Designing a minibinder against a putative restriction endonuclease domain

The target is a putative restriction endonuclease domain-containing protein from Cyanobacteriota.

Target sequence: MVTTTPHYTPQEYLELEETTEERSEYRDGEIIPMTGGTTNDNEISLNLASHFKFGLRKRNYRVYIGDIKVWIPRYRQYTYPDVMVISGDPIYADQGTTTVMNPILITEVLSNSTKNYDQGDKFSAYRSIPELQEYILIDQTRYHVMQYVKQNDQQWLLTEYQDQTAKIVFESLKFEITLLDLYDGVDFNLA

Starting binder sequence: MKKYFEGFDLEKDDPKEVEEKMAFFEKQFKKVQNGEVDYSEDEWDLFIELLKAYFKYQKLKSK

A model of the two together, with the target as the first chain:
């Protein structure tokens, strides 16, 4: 007996997303609805994106926030990273200007429902993006950032930051930000 | 796909040959997007290497 589990092709996913108001991610056949973020999520994403945007100005980088999809062909996934950086021009996945393929840095702001996936299988899929150099996981409930930096094709280095005066150094961007600035406006009592 | 790209070098091969191979790669890319491939792990490794070359090709072409 063949089980009847919903399985959507990437093309079917894209067509469905074009006709709905709500965004979703795609995981090789499975459509995963996205819920709205929290205000803390939004504050962190905005702080990081604005610091990147101004700090990398005129240095040939593009900074996008959570409305731009990434296509990951190796694992047939579409994701919406909270913040991403592209060096040079975006390379589009042939669906207009809404889906890109070549980020060098991806950031996810963790929620209770997503943090295991973001640290596990999502990161595994992101590692197949040829240009990806850094993956940043930001806890919205406390000062805590996990930074993964690609050393070579077989090795990624994890650094954790837990002090509000710590500086995250983005080697791929030659840029830094303190946790204090990253978490500006965040209210840990809302968690 | 392995045989077609054997010995391929984005920087050293004739520009017209590069253009033809990158066009062929775009067709493979679309097949992946449509769920129409059944690649082995070795073929996926090659696909990722070709994707790196494709990104470089696109950046050169845009200049």
């Amino acid at each position: 007996m063949v089980t009847t589990t919903p399985h959507y092709t990437p093309q079917e996913y894209l067509e469905l997303e074009e006709t709905t108001e709500e965004r979703s991610e795609y995981r090789d056949g499975e459509i995963i609805p996205m819920t709205g973020g929290t205000t803390n999520d939004n504050e962190i994403s905005l702080n990081l994106a604005s610091h990147f945007k101004f700090g990398l100005r005129k240095r040939n980088y593009r900074v996008y926030i959570g409305d731009i999809k990434v296509w990951i062909p190796r694992y047939r996934q579409y994701t919406y990273p909270d913040v991403m950086v592209i060096s040079g021009d975006p390379i589009y996945a042939d669906q207009g200007t809404t889906t890109v393929m070549n980020p060098i840095l991806i950031t996810e702001v963790l929620s209770n429902s997503t943090k295991n996936y973001d640290q596990g299988d999502k990161f595994s899929a992101y590692r197949s993006i040829p240009e990806l150099q850094e993956y940043i996981l930001i806890d919205q409930t406390r000062y805590h950032v996990m930074q993964y930096v690609k050393q070579n094709d077989q090795q990624w280095l994890l650094t954790e930051y837990q002090d509000q005066t710590a500086k995250i150094v983005f080697e791929s961007l030659k840029f830094e930000i303190t946790l204090l600035d990253l978490y500006d406006g965040v209210d840990f009592n809302l968690a | 796909m392995k045989k077609y790209f054997e010995g391929f070098d984005l920087e050293k091969d004739d520009p017209k040959e590069v253009e033809e191979k990158m066009a062929f790669f775009e067709k493979q890319f679309k097949k992946v997007q449509n769920g129409e491939v059944d690649y082995s792990e070795d073929e996926w490794d090659l696909f990722i290497e070709l994707l790196k070359a494709y990104f470089k090709y696109q950046k050169l072409k845009s200049k």

All structures and effects on binding described here are computed rather than measured.

Is predicted binding stronger or weaker when the starting binder, our first template, takes the change V32P?

Prediction: Much weaker. V32, in the binder's first helix, rests against target P73, whereas the variant cannot be placed reliably on the target. Proline lacks a backbone amide hydrogen and probably distorts the helix.

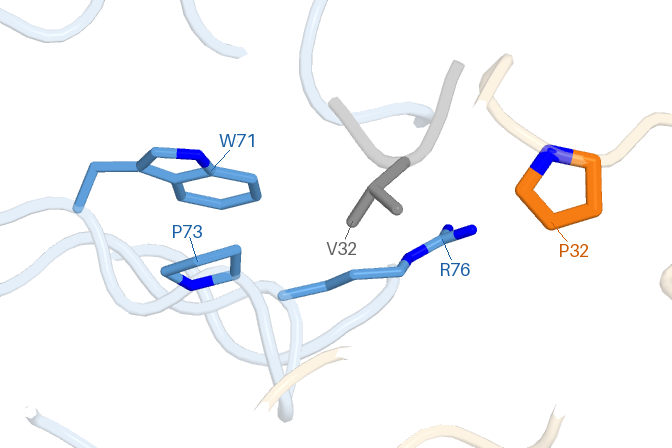
V32P overlaid on the template's pose, with the old side chain gray, the new one orange and target W71, P73 and R76 blue. Each close-up shows one of several predicted models, with close polar atoms joined by dashes; the discussion ignores those that don't recur across predictions.

Does the Q33M variant gain or lose predicted affinity?

Prediction: It loses affinity. Q33, also in the first helix, lies against target W71 and hydrogen bonds to target Y78 and the backbone of A93. Methionine's side chain cannot replace those bonds, which may be why no convincing binding mode emerges.

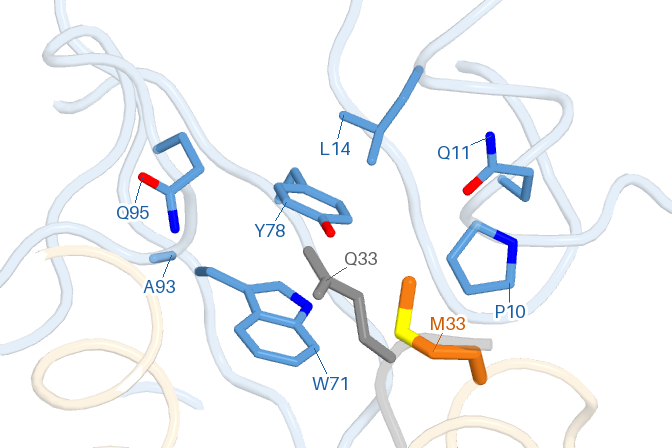
Q33M among target residues including W71, Y78 and A93.

Is F55A expected to compromise binding?

Prediction: Yes, binding is compromised. From the binder's second helix, F55 spreads across target I91, M101, N102, P130 and E131. Alanine is probably too small to cover this partly hydrophobic patch, and the variant's placement is uncertain.

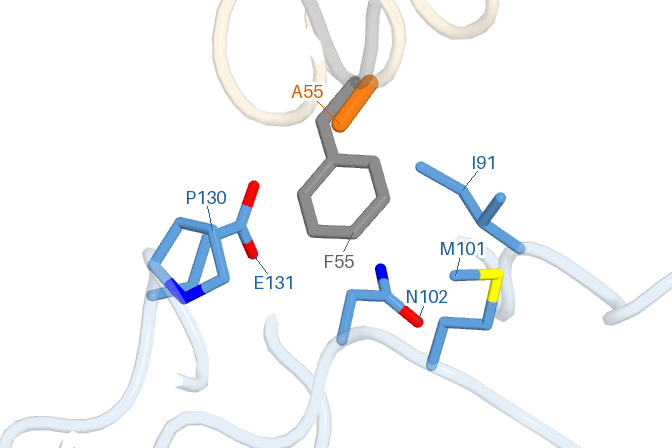
F55A overlaid on the template's pose, with target I91, M101, N102, P130 and E131.

Which word fits the modelled binding of the K52G variant, stronger or weaker?

Prediction: Stronger, and this variant becomes the template. K52, in the second helix, leans on target P130, which glycine only grazes. Elsewhere, binder I48 now meets target S128, binder L51 meets target P73, and the backbone of binder Q33 hydrogen bonds to target R76. Glycine usually costs helix stability, but shedding a long side chain may let the binder settle more comfortably.

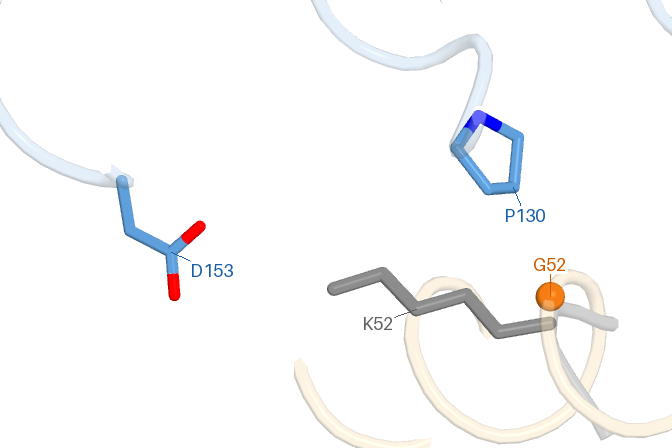
K52G with target P130 and D153.

Do V32R and L51F together raise or lower predicted affinity?

Prediction: They lower it sharply. In the template, V32 touches target P73 and hydrogen bonds through its backbone to target R76, while L51 in the second helix touches target P73 and P130. The variant has no dependable fit. The larger side chains may crowd the area around P73, though neither change can be blamed individually.

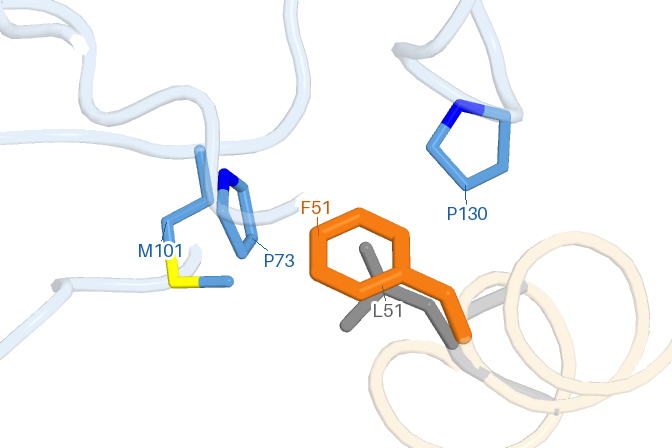
L51F overlaid on the template's pose, with target P73, M101 and P130.

Does pairing F47I with F55W compromise computed binding?

Prediction: Yes, severely. F47, in the second helix, contacts target P73, and F55 covers the target patch around M101 and P130. With both replaced, it is unclear how the binder would sit. Tryptophan may be too bulky for that patch, but this variant does not separate the two changes.

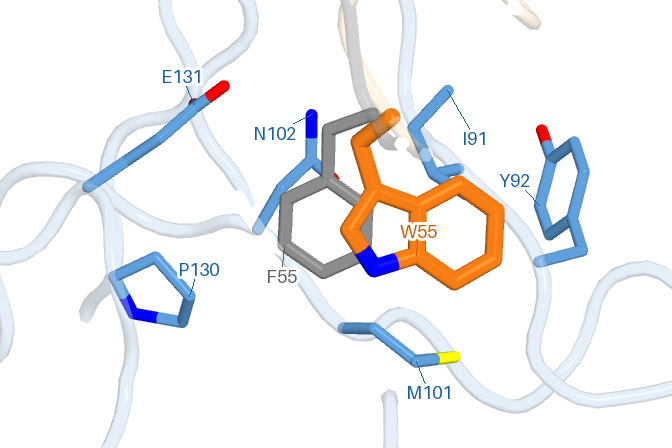
F55W overlaid on the template's pose, with target I91, Y92, M101, N102, P130 and E131.

Would you expect stronger or weaker binding from W44D?

Prediction: Far weaker. W44, in the second helix, lies against target R74. Aspartate keeps that contact and adds a salt bridge, but binder F29 leaves target P73, and binder Q33 and K59 lose hydrogen bonds to target R76 and S87. New contacts, such as binder Y39 with R74, do not make up the difference. A broad aromatic face may suit this arginine better than a small charged group that is costly to take out of water.

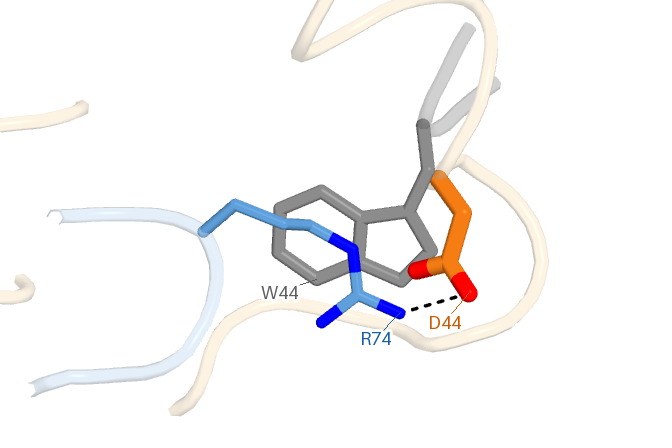
W44D beside target R74.

Does the I48W variant gain or lose affinity in the model?

Prediction: It loses a great deal. I48, in the second helix, sits against target R74 and S128. The tryptophan variant finds no clear position, suggesting that its large, rigid ring does not fit there.

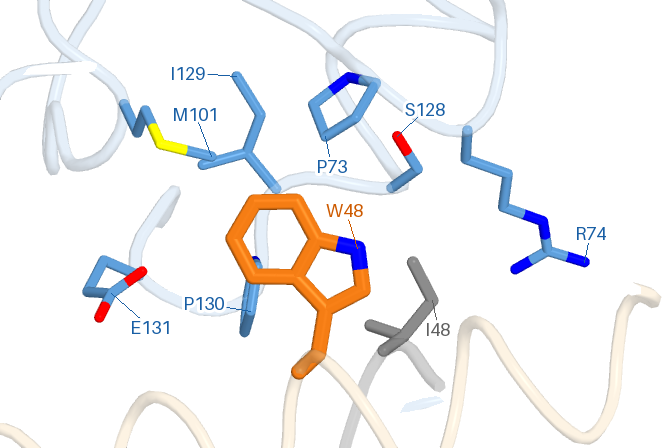
I48W among target residues including P73, R74, S128 and P130.

Is F47Y predicted to compromise binding?

Prediction: No, binding is about the same, and the template stays as it is. F47 touches target P73, while tyrosine makes no lasting contact with the target. Binder F29 and L51 also leave P73, and binder Q33 trades its hydrogen bond to target R76 for bonds to W71 and the backbone of A93. The gains may offset the losses, and contact from position 47 appears dispensable.

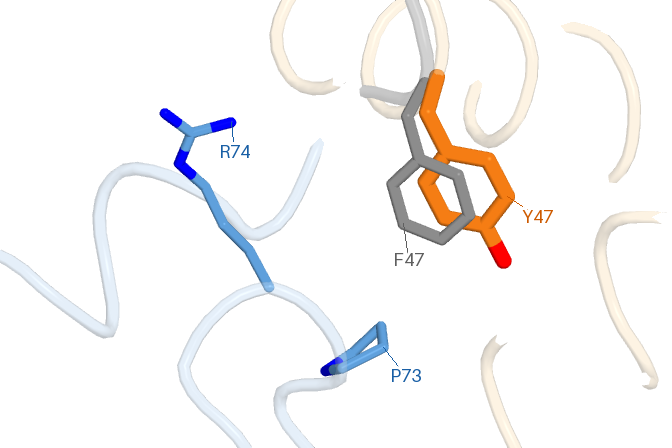
F47Y with target P73 and R74.

Stronger or weaker: which describes the computed binding of I48M?

Prediction: Much weaker. Methionine keeps isoleucine's contacts with target R74 and S128 and also reaches P73 and P130. Other contacts shift both ways, with binder F29 losing target P73, and binder Q33 losing target W71 and R76 but bonding to A93. The contacts alone do not explain so large a drop, although this result and I48W both suggest a preference for a compact side chain.

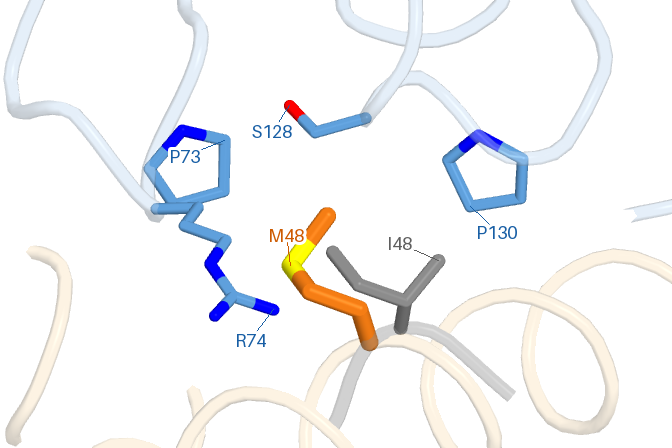
I48M with target P73, R74, S128 and P130.

Does the binder gain or lose predicted affinity with V32A?

Prediction: It loses heavily. Valine's contact with target P73 and its backbone hydrogen bond to target R76 give way to a faint brush against R76. Binder Q33 also loses its bond to R76, and binder L51 and K59 part from target P73 and I91. Valine's branched side chain seems to help seat both helices.

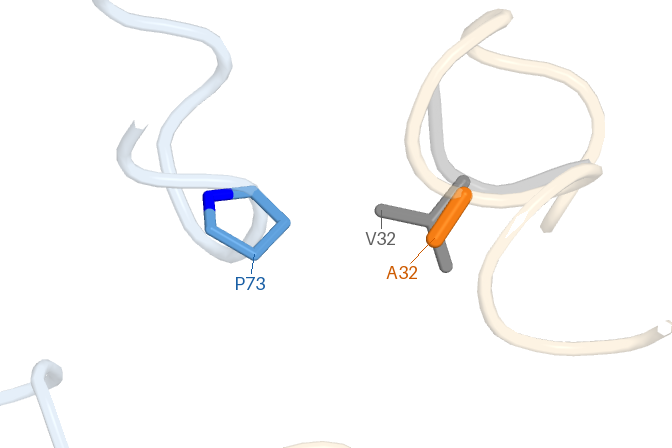
V32A beside target P73.

Does F55Y compromise modelled binding?

Prediction: Yes, badly. Phenylalanine fits among target I91, M101, N102, P130 and E131, yet adding a hydroxyl leaves the binder without a trustworthy placement. The site may offer that polar group neither room nor a hydrogen bond partner.

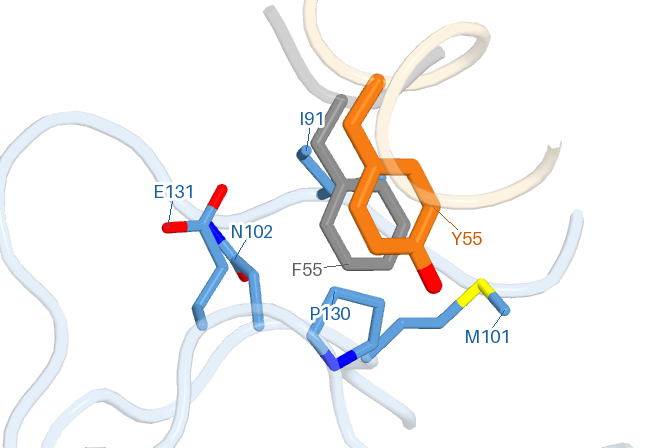
F55Y with target I91, M101, N102, P130 and E131.

Is predicted binding stronger or weaker with N34K and F47V together?

Prediction: Stronger, and both changes enter the template. N34, in the first helix, only skims target R76, and F47 touches target P73, but neither replacement keeps a consistent contact. Instead, binder D38 forms a salt bridge with R76, and binder Q33 meets target L14 and hydrogen bonds to Y78. Q33 gives up its bond to R76, while binder I48 and L51 leave target S128 and P73. The benefit seems to be indirect and cannot be assigned to either change alone.

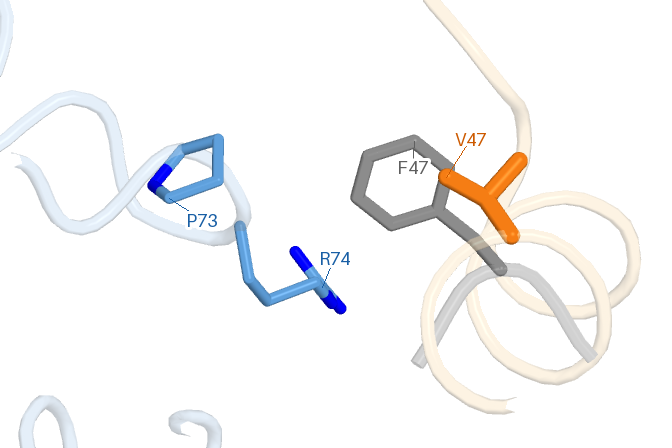
F47V with target P73 and R74.

Does the F29L variant gain or lose computed affinity?

Prediction: It gains affinity and becomes the template. F29, in the first helix, touches target P73 and M101, and leucine keeps only P73. Binder I48 and L51 regain target S128 and P73, although binder Q33 loses target W71 and the D38 salt bridge disappears. A smaller side chain that is still hydrophobic may give the second helix room to settle.

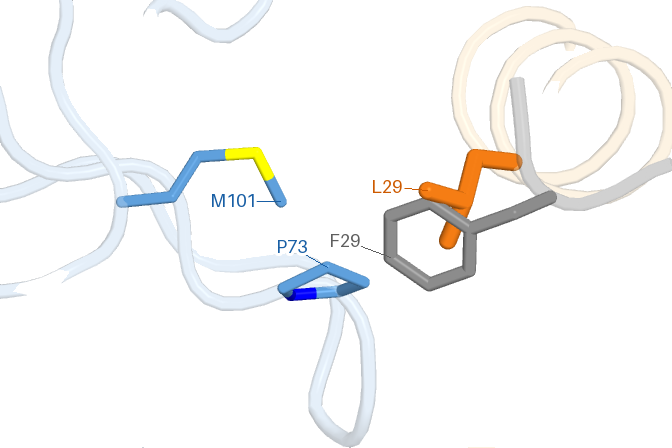
F29L with target P73 and M101.

On this template, is V32A expected to compromise binding?

Prediction: Yes, greatly, as before. V32 now nestles against target W71, P73 and R76, whereas alanine makes only glancing contact with target P10, W71 and R76. Binder Q33 regains W71, but that apparently cannot replace the space valine fills.

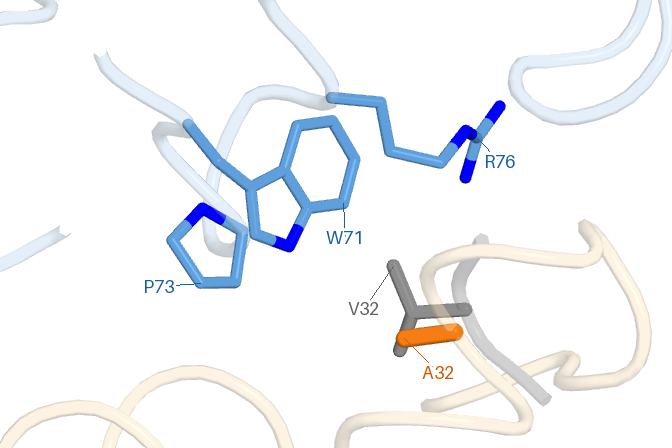
V32A with target W71, P73 and R76.

Which way does G52W move predicted binding, stronger or weaker?

Prediction: Far weaker. G52 lies just within reach of target P130, and with tryptophan there the model settles on no clear complex. Since glycine also outperforms lysine, the helix probably passes too close to the target for a large side chain.

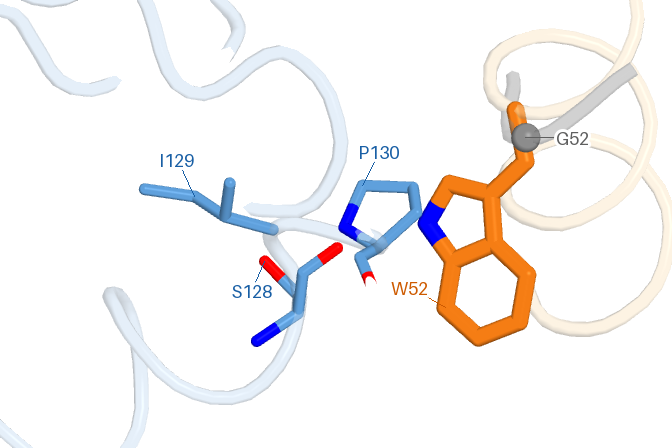
G52W overlaid on the template's pose, with target S128, I129 and P130.

Should the L29K variant be expected to gain or lose affinity?

Prediction: It loses affinity by a wide margin. Leucine offers a nonpolar surface to the ring of target P73, while the lysine variant cannot be positioned with confidence. Burying a charge where leucine or phenylalanine would sit is the likely cost.

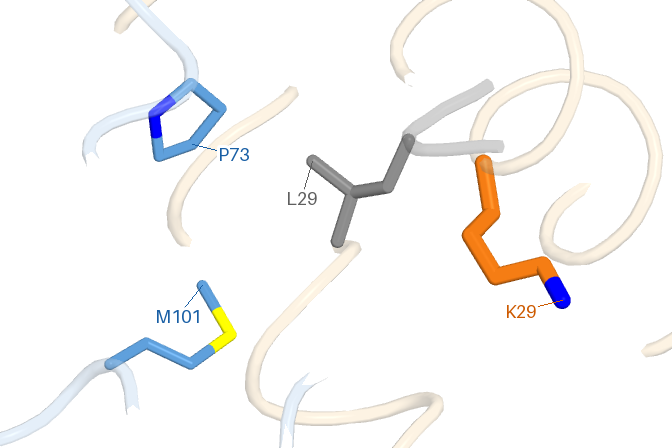
L29K with target P73 and M101.

The best design of the series carries F29L, N34K, F47V and K52G. Its interface is modelled with confidence, and its predicted binding is far stronger than the starting binder's.

Final binder sequence: MKKYFEGFDLEKDDPKEVEEKMAFFEKQLKKVQKGEVDYSEDEWDLVIELLGAYFKYQKLKSK

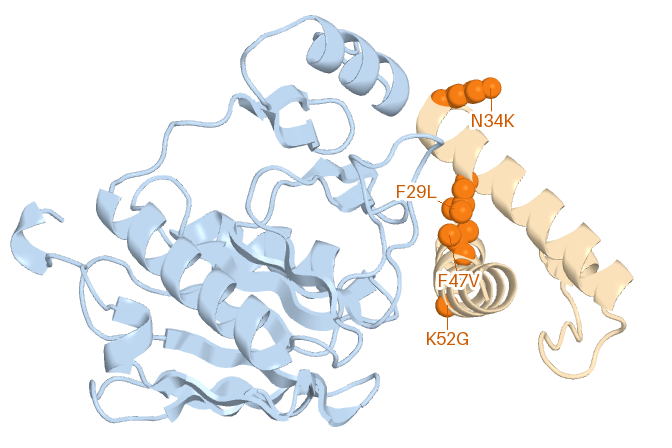
The final complex, with the target pale blue, the binder pale orange and the side chains that differ from the start as orange spheres.

The predictions favor a binder that surrounds target P73 with medium-sized hydrophobic side chains, namely L29 and V32 from the first helix and L51 from the second. Beside them, they favor a polar Q33, which hydrogen bonds to target Y78 and, backbone to backbone, to target Q11. Target R74 is best met by the binder's aromatic W44 and compact I48, with E41 supplying a salt bridge.

Farther along the second helix, the predictions favor glycine at 52, next to target P130, and phenylalanine at 55, over the patch from target I91 to E131. Binder Q58 and K59 also touch I91, K59 pairs with E131, and binder S62 hydrogen bonds to target D89, though no variant tests these positions. Binder positions 34 and 47 appear to need no direct contact.

The changes to avoid, by these predictions, are proline or alanine at 32, lysine at 29, methionine at 33, aspartate at 44, long or bulky side chains at 48 and 52, and either trimming the ring at 55 or adding a hydroxyl to it. Overall, they favor side chains sized to let both helices sit well over those that merely add contacts.